A minibinder against a Campylobacter DUF4375 protein

The target is a DUF4375 domain-containing protein from Campylobacter. Its site is a largely acidic helical surface with a few nonpolar side chains, bordered by loops.

Target sequence: MTDLKIEKNFLPWIYYWIKEASDIKQQKMHWLNEDNIDGGVSSYVELMCSLFDDLNFDDFVENTVSTLGFSDELINSLHDFRDELRNYIAEDDNDDEAIIKDPNWQIVVKKAQNVIVTWNKYKQVSKNNQNLQ

The starting binder, 77 residues long: MSREELFYLEMYTDKSVSRLKRAKTASEESYKRAIKQAKKFLKKLEKLEKKTGDEELKKLAERLRKEIEKAKKARAQ

Folding the sequences together gives this model.
């Protein structure tokens, strides 16, 4: 799984969890076991633990991200998403179905989607500036 | 139960245990989140073990249960 050397060790995992936050279909698959074609198992509280307790997402957004050469647009989208995610209050954070249906959670999802779009755009621009495709 | 599902259950058991082993020094926010996740995940393991009779799930649940209790004791000190 990990024979490749990966330069920024936690960066792909940060992207992974933001992608899960951005994708209601993936949340339904992994949190609710709906049409689960890949066997993944997670939850809202696992997403929060993974980002904030395993990956130090607050420190990443506040400190690390400025050292990575990311565009201002991507940095701002990461701040917006982190702030929205932290401000979200689940009525019952063990009730993943209720969270997915909560309009306030949909705001978090949209912010995560903006991060993913902006990150993919940044990766494409950075690749073009460094190398021919 | 699929092979992929068992892989994820083992991975999340390891992650939960890792967070619990940090309980003594974790922030109150992180500790509470880790305990909440671990208890929720333990219920899932116990439900699946009851449904399937799978001995590996029983081992994962026993390990997680023990680590939850260890974390509570370490935090109380």

Every structure and every effect on binding described here is computed, not measured.

Two binder helices face the site. On the first, Y8 and Y12 lie along the target's G39 to V41 loop, while K15, R19 and R22 meet its E46 or D54. On the second, R33, K36 and K40 pair with the target's D53, D93 and D96, respectively. Each step makes substitutions in the template, the best binder so far, and they are carried forward only if the prediction improves.

The first step changes E to M at position 4 and R to Y at position 33, and predicted binding is much weaker. E4, on the first helix, only grazes the target, whereas R33 lies against the target's M48 and C49 and forms a salt bridge with D53. The variant cannot be placed reliably. Losing R33 is the likelier cause, though the pair does not isolate it.

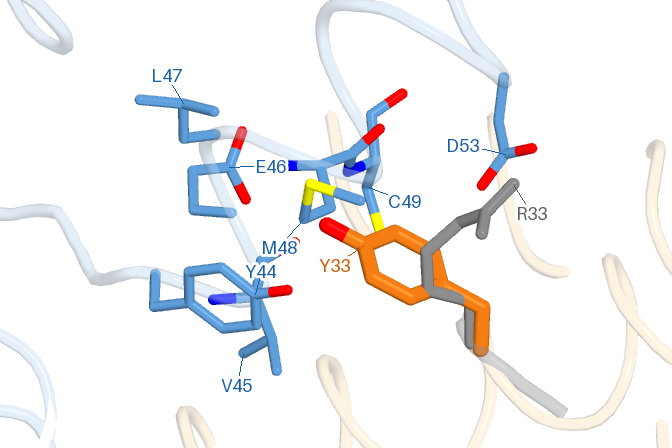
R to Y at position 33, overlaid on the template's pose, with the old side chain gray, the new one orange and target residues, including M48, C49 and D53, blue. Dashes in these pictures mark polar contacts in a single prediction; the text follows the consensus of the predictions, so the two can differ.

Changing R to Y at position 19 and Q to V at position 37 is predicted to be strongly deleterious. In the template, R19 bridges the target's E46 and D54, and Q37, on the second helix, hydrogen bonds to E46. Neither replacement offers these acids a positive charge, and no dependable binding mode emerges.

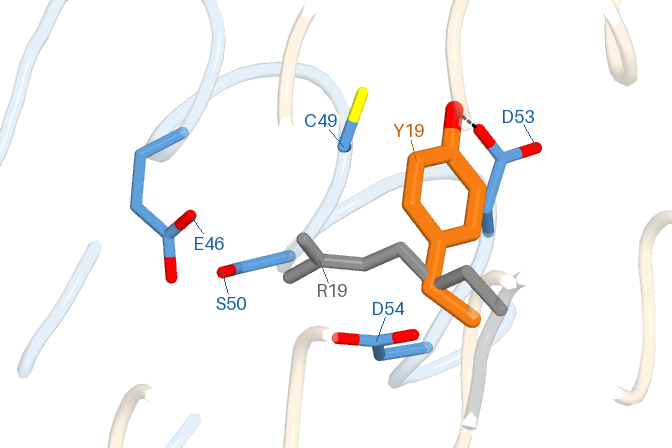
R to Y at position 19, with target E46, C49 and D54.

With R to V at position 33 alone, predicted binding is much weaker and the binder's placement uncertain. Valine is short and uncharged, so it probably can neither cover the target's M48 and C49 nor satisfy D53.

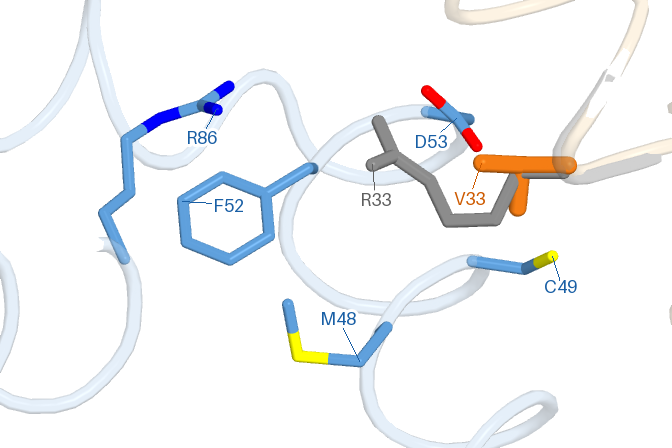
R to V at position 33, overlaid on the template's pose beside target M48, C49 and D53.

The next step, R to L at position 19 with E to L at position 29, is predicted to be highly deleterious. E29, on the second helix, normally pairs with the target's R86. Leucines can replace neither that salt bridge nor those of R19, which may be why no convincing complex results.

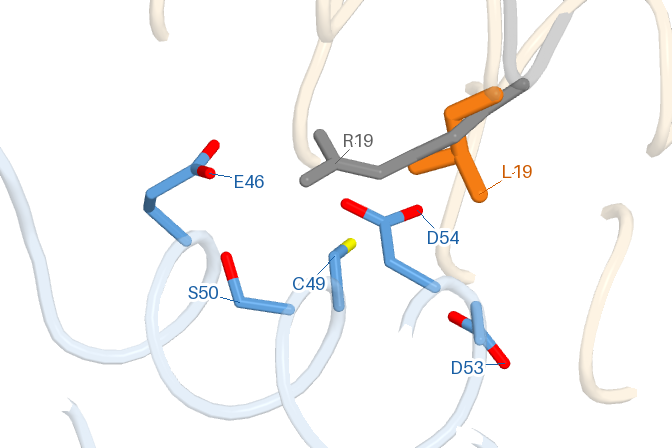
R to L at position 19, overlaid on the template's pose near target E46 and D54.

Substituting K to Y at position 36 makes predicted binding much weaker. The lysine rests on the target's V45 and pairs with D93, while the tyrosine merely brushes them and N94. A new hydrogen bond from binder Y12 to the target's V41 backbone apparently cannot compensate.

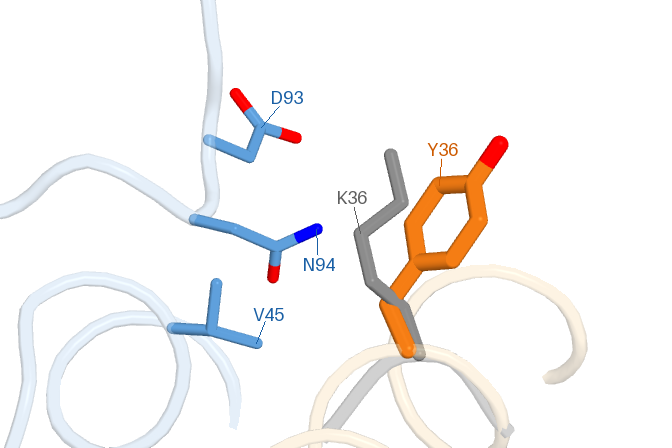
K to Y at position 36, with target V45, D93 and N94.

Together, Y to R at position 12 and Q to Y at position 37 are predicted to be strongly deleterious. They remove a ring lying against the target's W17, V41 and E46 and add bulk beside V45 and C49. Without a reliable structure, the effects cannot be separated.

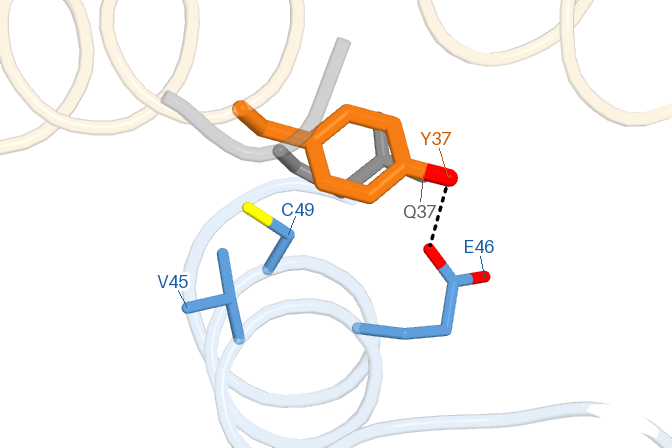
Q to Y at position 37, with target V45, E46 and C49.

After E to D at position 29 and R to L at position 33, predicted binding is far weaker, with no settled placement. Aspartate keeps its charge but has less reach toward the target's R86. Leucine could suit M48, yet like valine it cannot pair with D53.

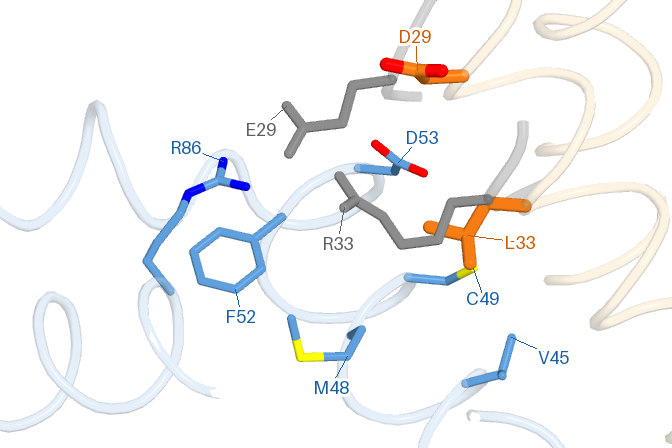
R to L at position 33 and E to D at position 29, with target M48, D53 and R86.

Changing Q to W at position 37 is predicted to be deleterious. Tryptophan keeps a hydrogen bond to the target's E46 but trades V45 and C49 for V41, S42 and S43. Binder Y8 loses the target's G40, and Y12 loses W17 and E46, suggesting that the large ring disturbs the first helix's fit.

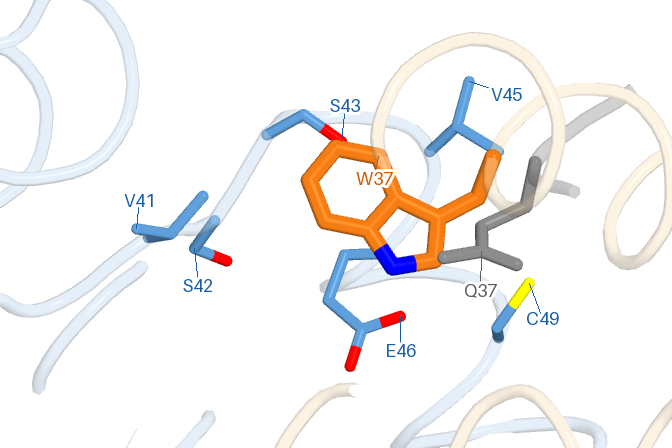
Q to W at position 37, with target V41, S42, S43 and E46.

The substitution Y to F at position 12 is predicted to be neutral. The ring still meets the target's W17 and E46, though no longer V41. The hydroxyl seems dispensable in this template, but with no gain, tyrosine stays.

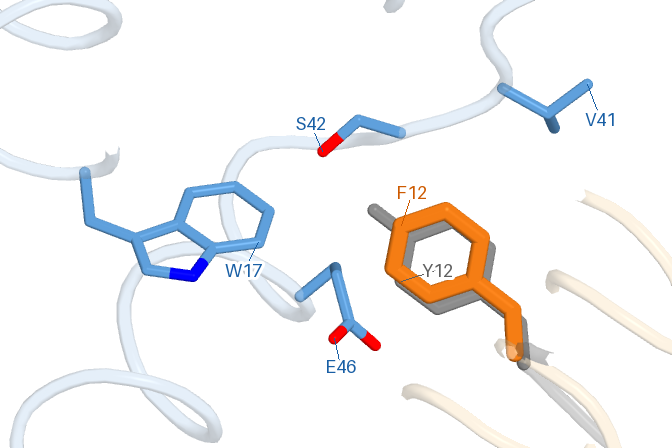
Y to F at position 12, with target W17, V41 and E46.

With R to K at position 19, predicted binding is much weaker and the complex poorly defined. Positive charge alone is evidently insufficient. Arginine's longer reach and broad guanidinium group probably let it engage the target's E46 and D54 at once.

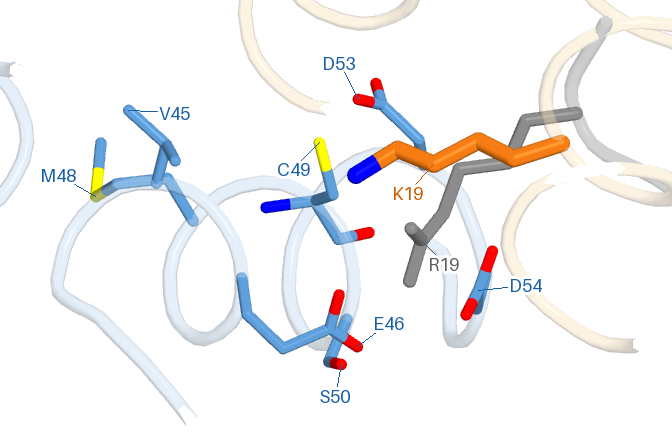
R to K at position 19, overlaid on the template's pose near target E46, C49 and D54.

On its own, R to Y at position 19 is predicted to be strongly deleterious. The binder again has no reliable placement, consistent with a need for the salt bridges to the target's E46 and D54. This substitution could account for the earlier loss when it accompanied valine at position 37.

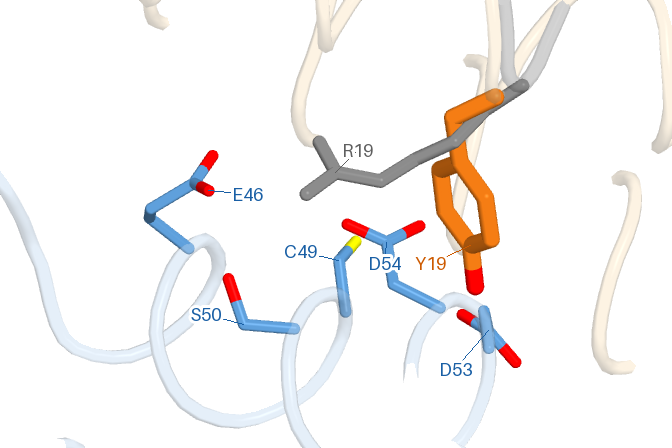
R to Y at position 19, overlaid on the template's pose beside target E46, S50 and D54.

The following step changes A to I at position 34 and K to F at position 44, both on the second helix, and predicted binding is stronger. Where alanine only skims the target's C49, isoleucine rests against D53. K44 grazes the target's V41 and S42, and F44 finds no consistent partner here. Binder R19 also settles against D54, while Y12 leaves W17. Better packing at position 34 is a plausible but unisolated cause. Both substitutions enter the template.

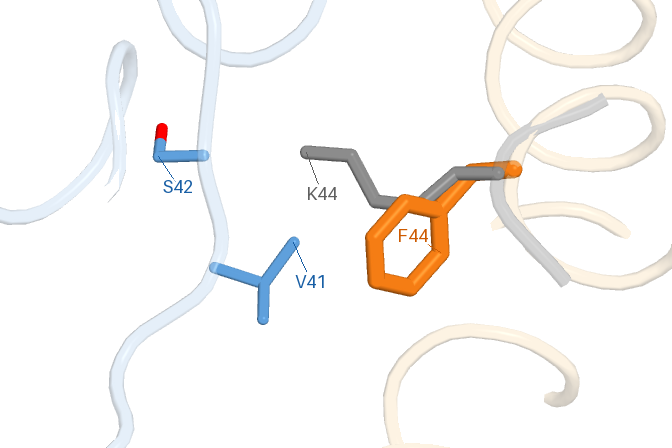
K to F at position 44, with target V41 and S42.

Combining L to I at position 6 with Q to G at position 37 is predicted to be beneficial. Position 6, on the first helix, makes no lasting target contact either way. Glycine gives up the hydrogen bond to the target's E46 and scarcely reaches V45, but binder Y12 now hydrogen bonds to E46, and Y8 lies against V41 and bonds to its backbone. Removing the side chain may let the first helix seat better. Both substitutions are kept.

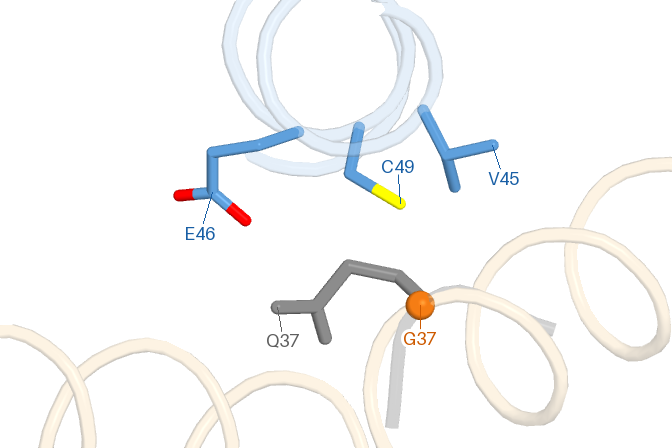
Q to G at position 37, with target V45, E46 and C49.

Changing Y to M at position 8 leaves predicted binding about the same. Methionine touches the target's G39 instead of G40 and V41, the backbone hydrogen bond disappears, and binder Y12 loses E46. The contacts do not explain why this costs so little. The template retains Y8.

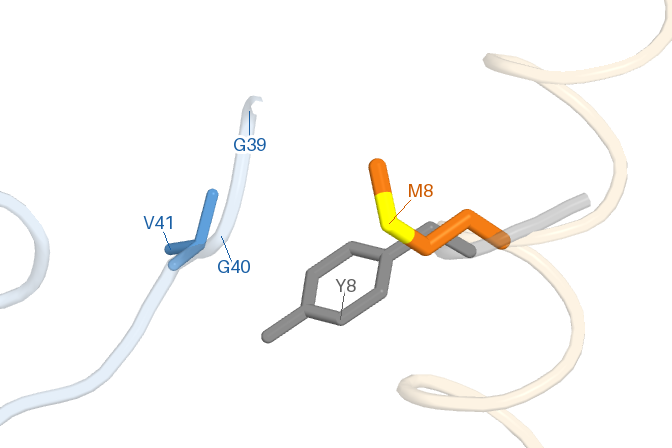
Y to M at position 8, with target G39, G40 and V41.

The substitution A to G at position 38, on the second helix, is predicted to be beneficial and joins the template. Neither residue has a steady partner on the target. Binder R19 shifts its packing from the target's D54 to D53 and loses a hydrogen bond to S50. The effect is presumably indirect, and these contacts do not clearly account for it.

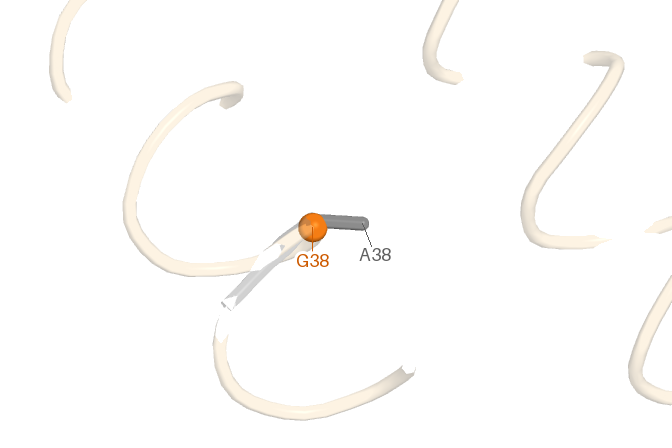
A to G at position 38, with no target residue near enough to draw.

With K to R at position 15 and K to E at position 36, predicted binding is much weaker. R15 keeps the salt bridge to the target's E46 but not the hydrogen bond to S50, and binder Y12 loses its bond to E46. E36 gains a hydrogen bond to the target's N94 but puts a negative charge beside D93. That repulsion is a likely contributor, in keeping with the earlier cost of losing K36.

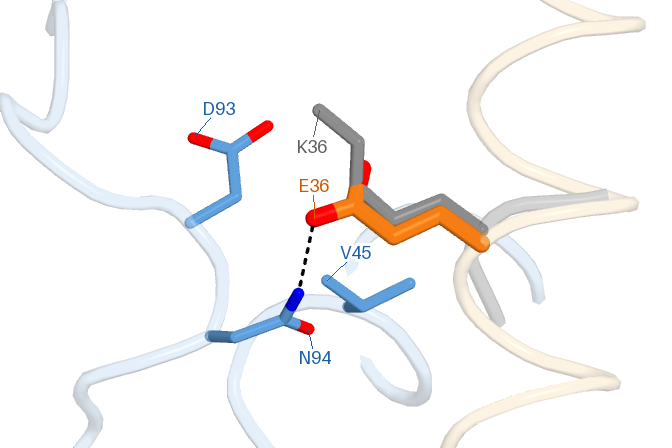
K to E at position 36, with target V45, D93 and N94.

Pairing K to R at position 15 with R to H at position 33 is predicted to be highly deleterious, and the bound arrangement is uncertain. Histidine, shorter and mostly uncharged, is probably a poor partner for the target's D53. R15 is never tested alone, so its share is unknown.

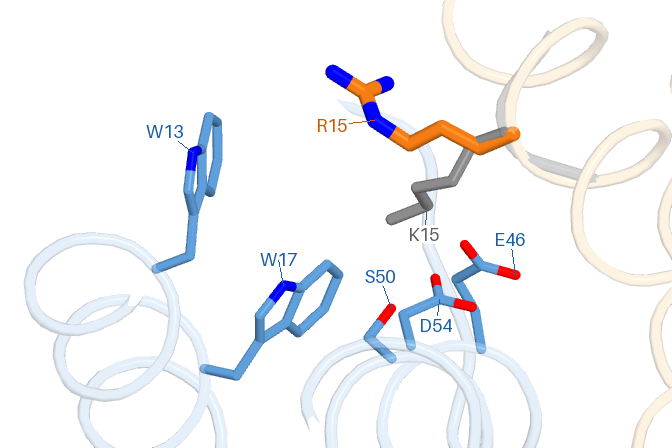
K to R at position 15, overlaid on the template's pose near target E46, S50 and D54.

Changing Y to E at position 8 and I to A at position 34 gives weaker predicted binding. Glutamate loses the tyrosine's hold on the target's G40 and V41, and alanine withdraws from D53 to graze C49. Binder Y12 also loses its bond to E46, and R19 its contact with D53. Either substitution could be responsible.

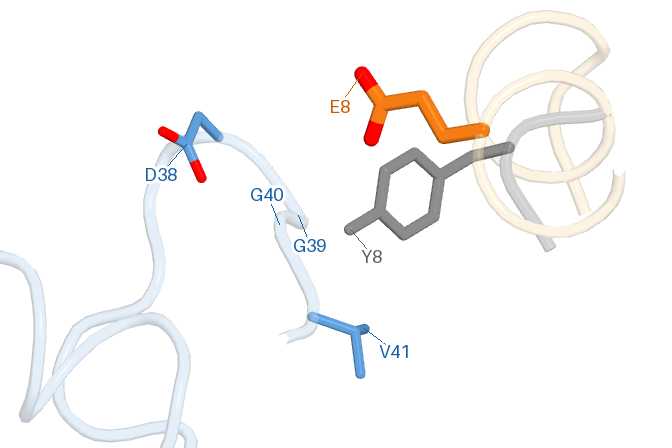
Y to E at position 8, with target D38, G39, G40 and V41.

A step combining E to R at position 29 and R to Y at position 33 is predicted to be strongly deleterious. No trustworthy complex emerges. In the template's geometry, R29 would face the like charge of the target's R86, and Y33 would forfeit the salt bridge to D53.

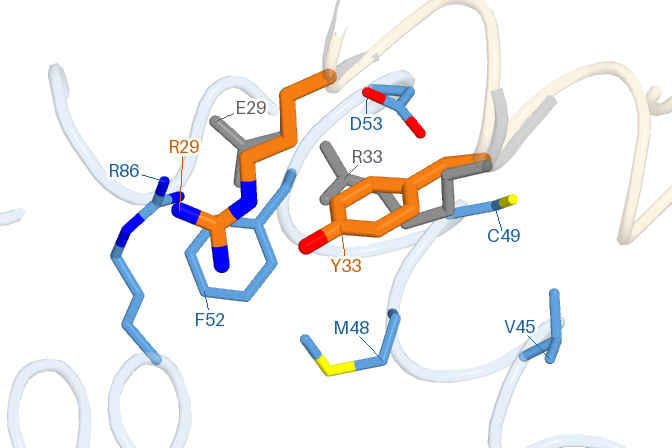
R to Y at position 33 and E to R at position 29, overlaid on the template's pose beside target C49, D53 and R86.

The best design overall carries I6, I34, G37, G38 and F44. Its predicted binding is much stronger than the starting binder's, with a confidently modelled interface in which F44 now rests on the target's V41.

Final sequence: MSREEIFYLEMYTDKSVSRLKRAKTASEESYKRIIKGGKKFLKFLEKLEKKTGDEELKKLAERLRKEIEKAKKARAQ

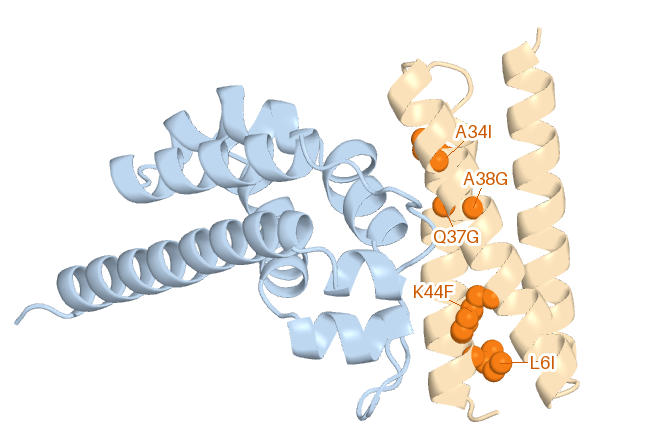
The whole final complex, with the target pale blue, the binder pale orange and side chains that differ from the start as orange spheres.

The predictions favor a binder that meets this target's acids with well-placed positive side chains. The clearest needs are arginine at position 19 for the target's E46 and D54, arginine at 33 for D53 and the M48 and C49 surface, and lysine at 36 for D93. Binder K15, R22, E29 and K40 add salt bridges, though none is tested alone. Beside the target's V41 loop, tyrosine or methionine serves at position 8, and an aromatic ring at 12.

The predictions also favor glycine at 38 and, with the caution that each arrives alongside another substitution, isoleucine at 34 and glycine at 37. They argue against bulky rings at 36 or 37, an acid facing D93, and replacing either key arginine, even with lysine at position 19.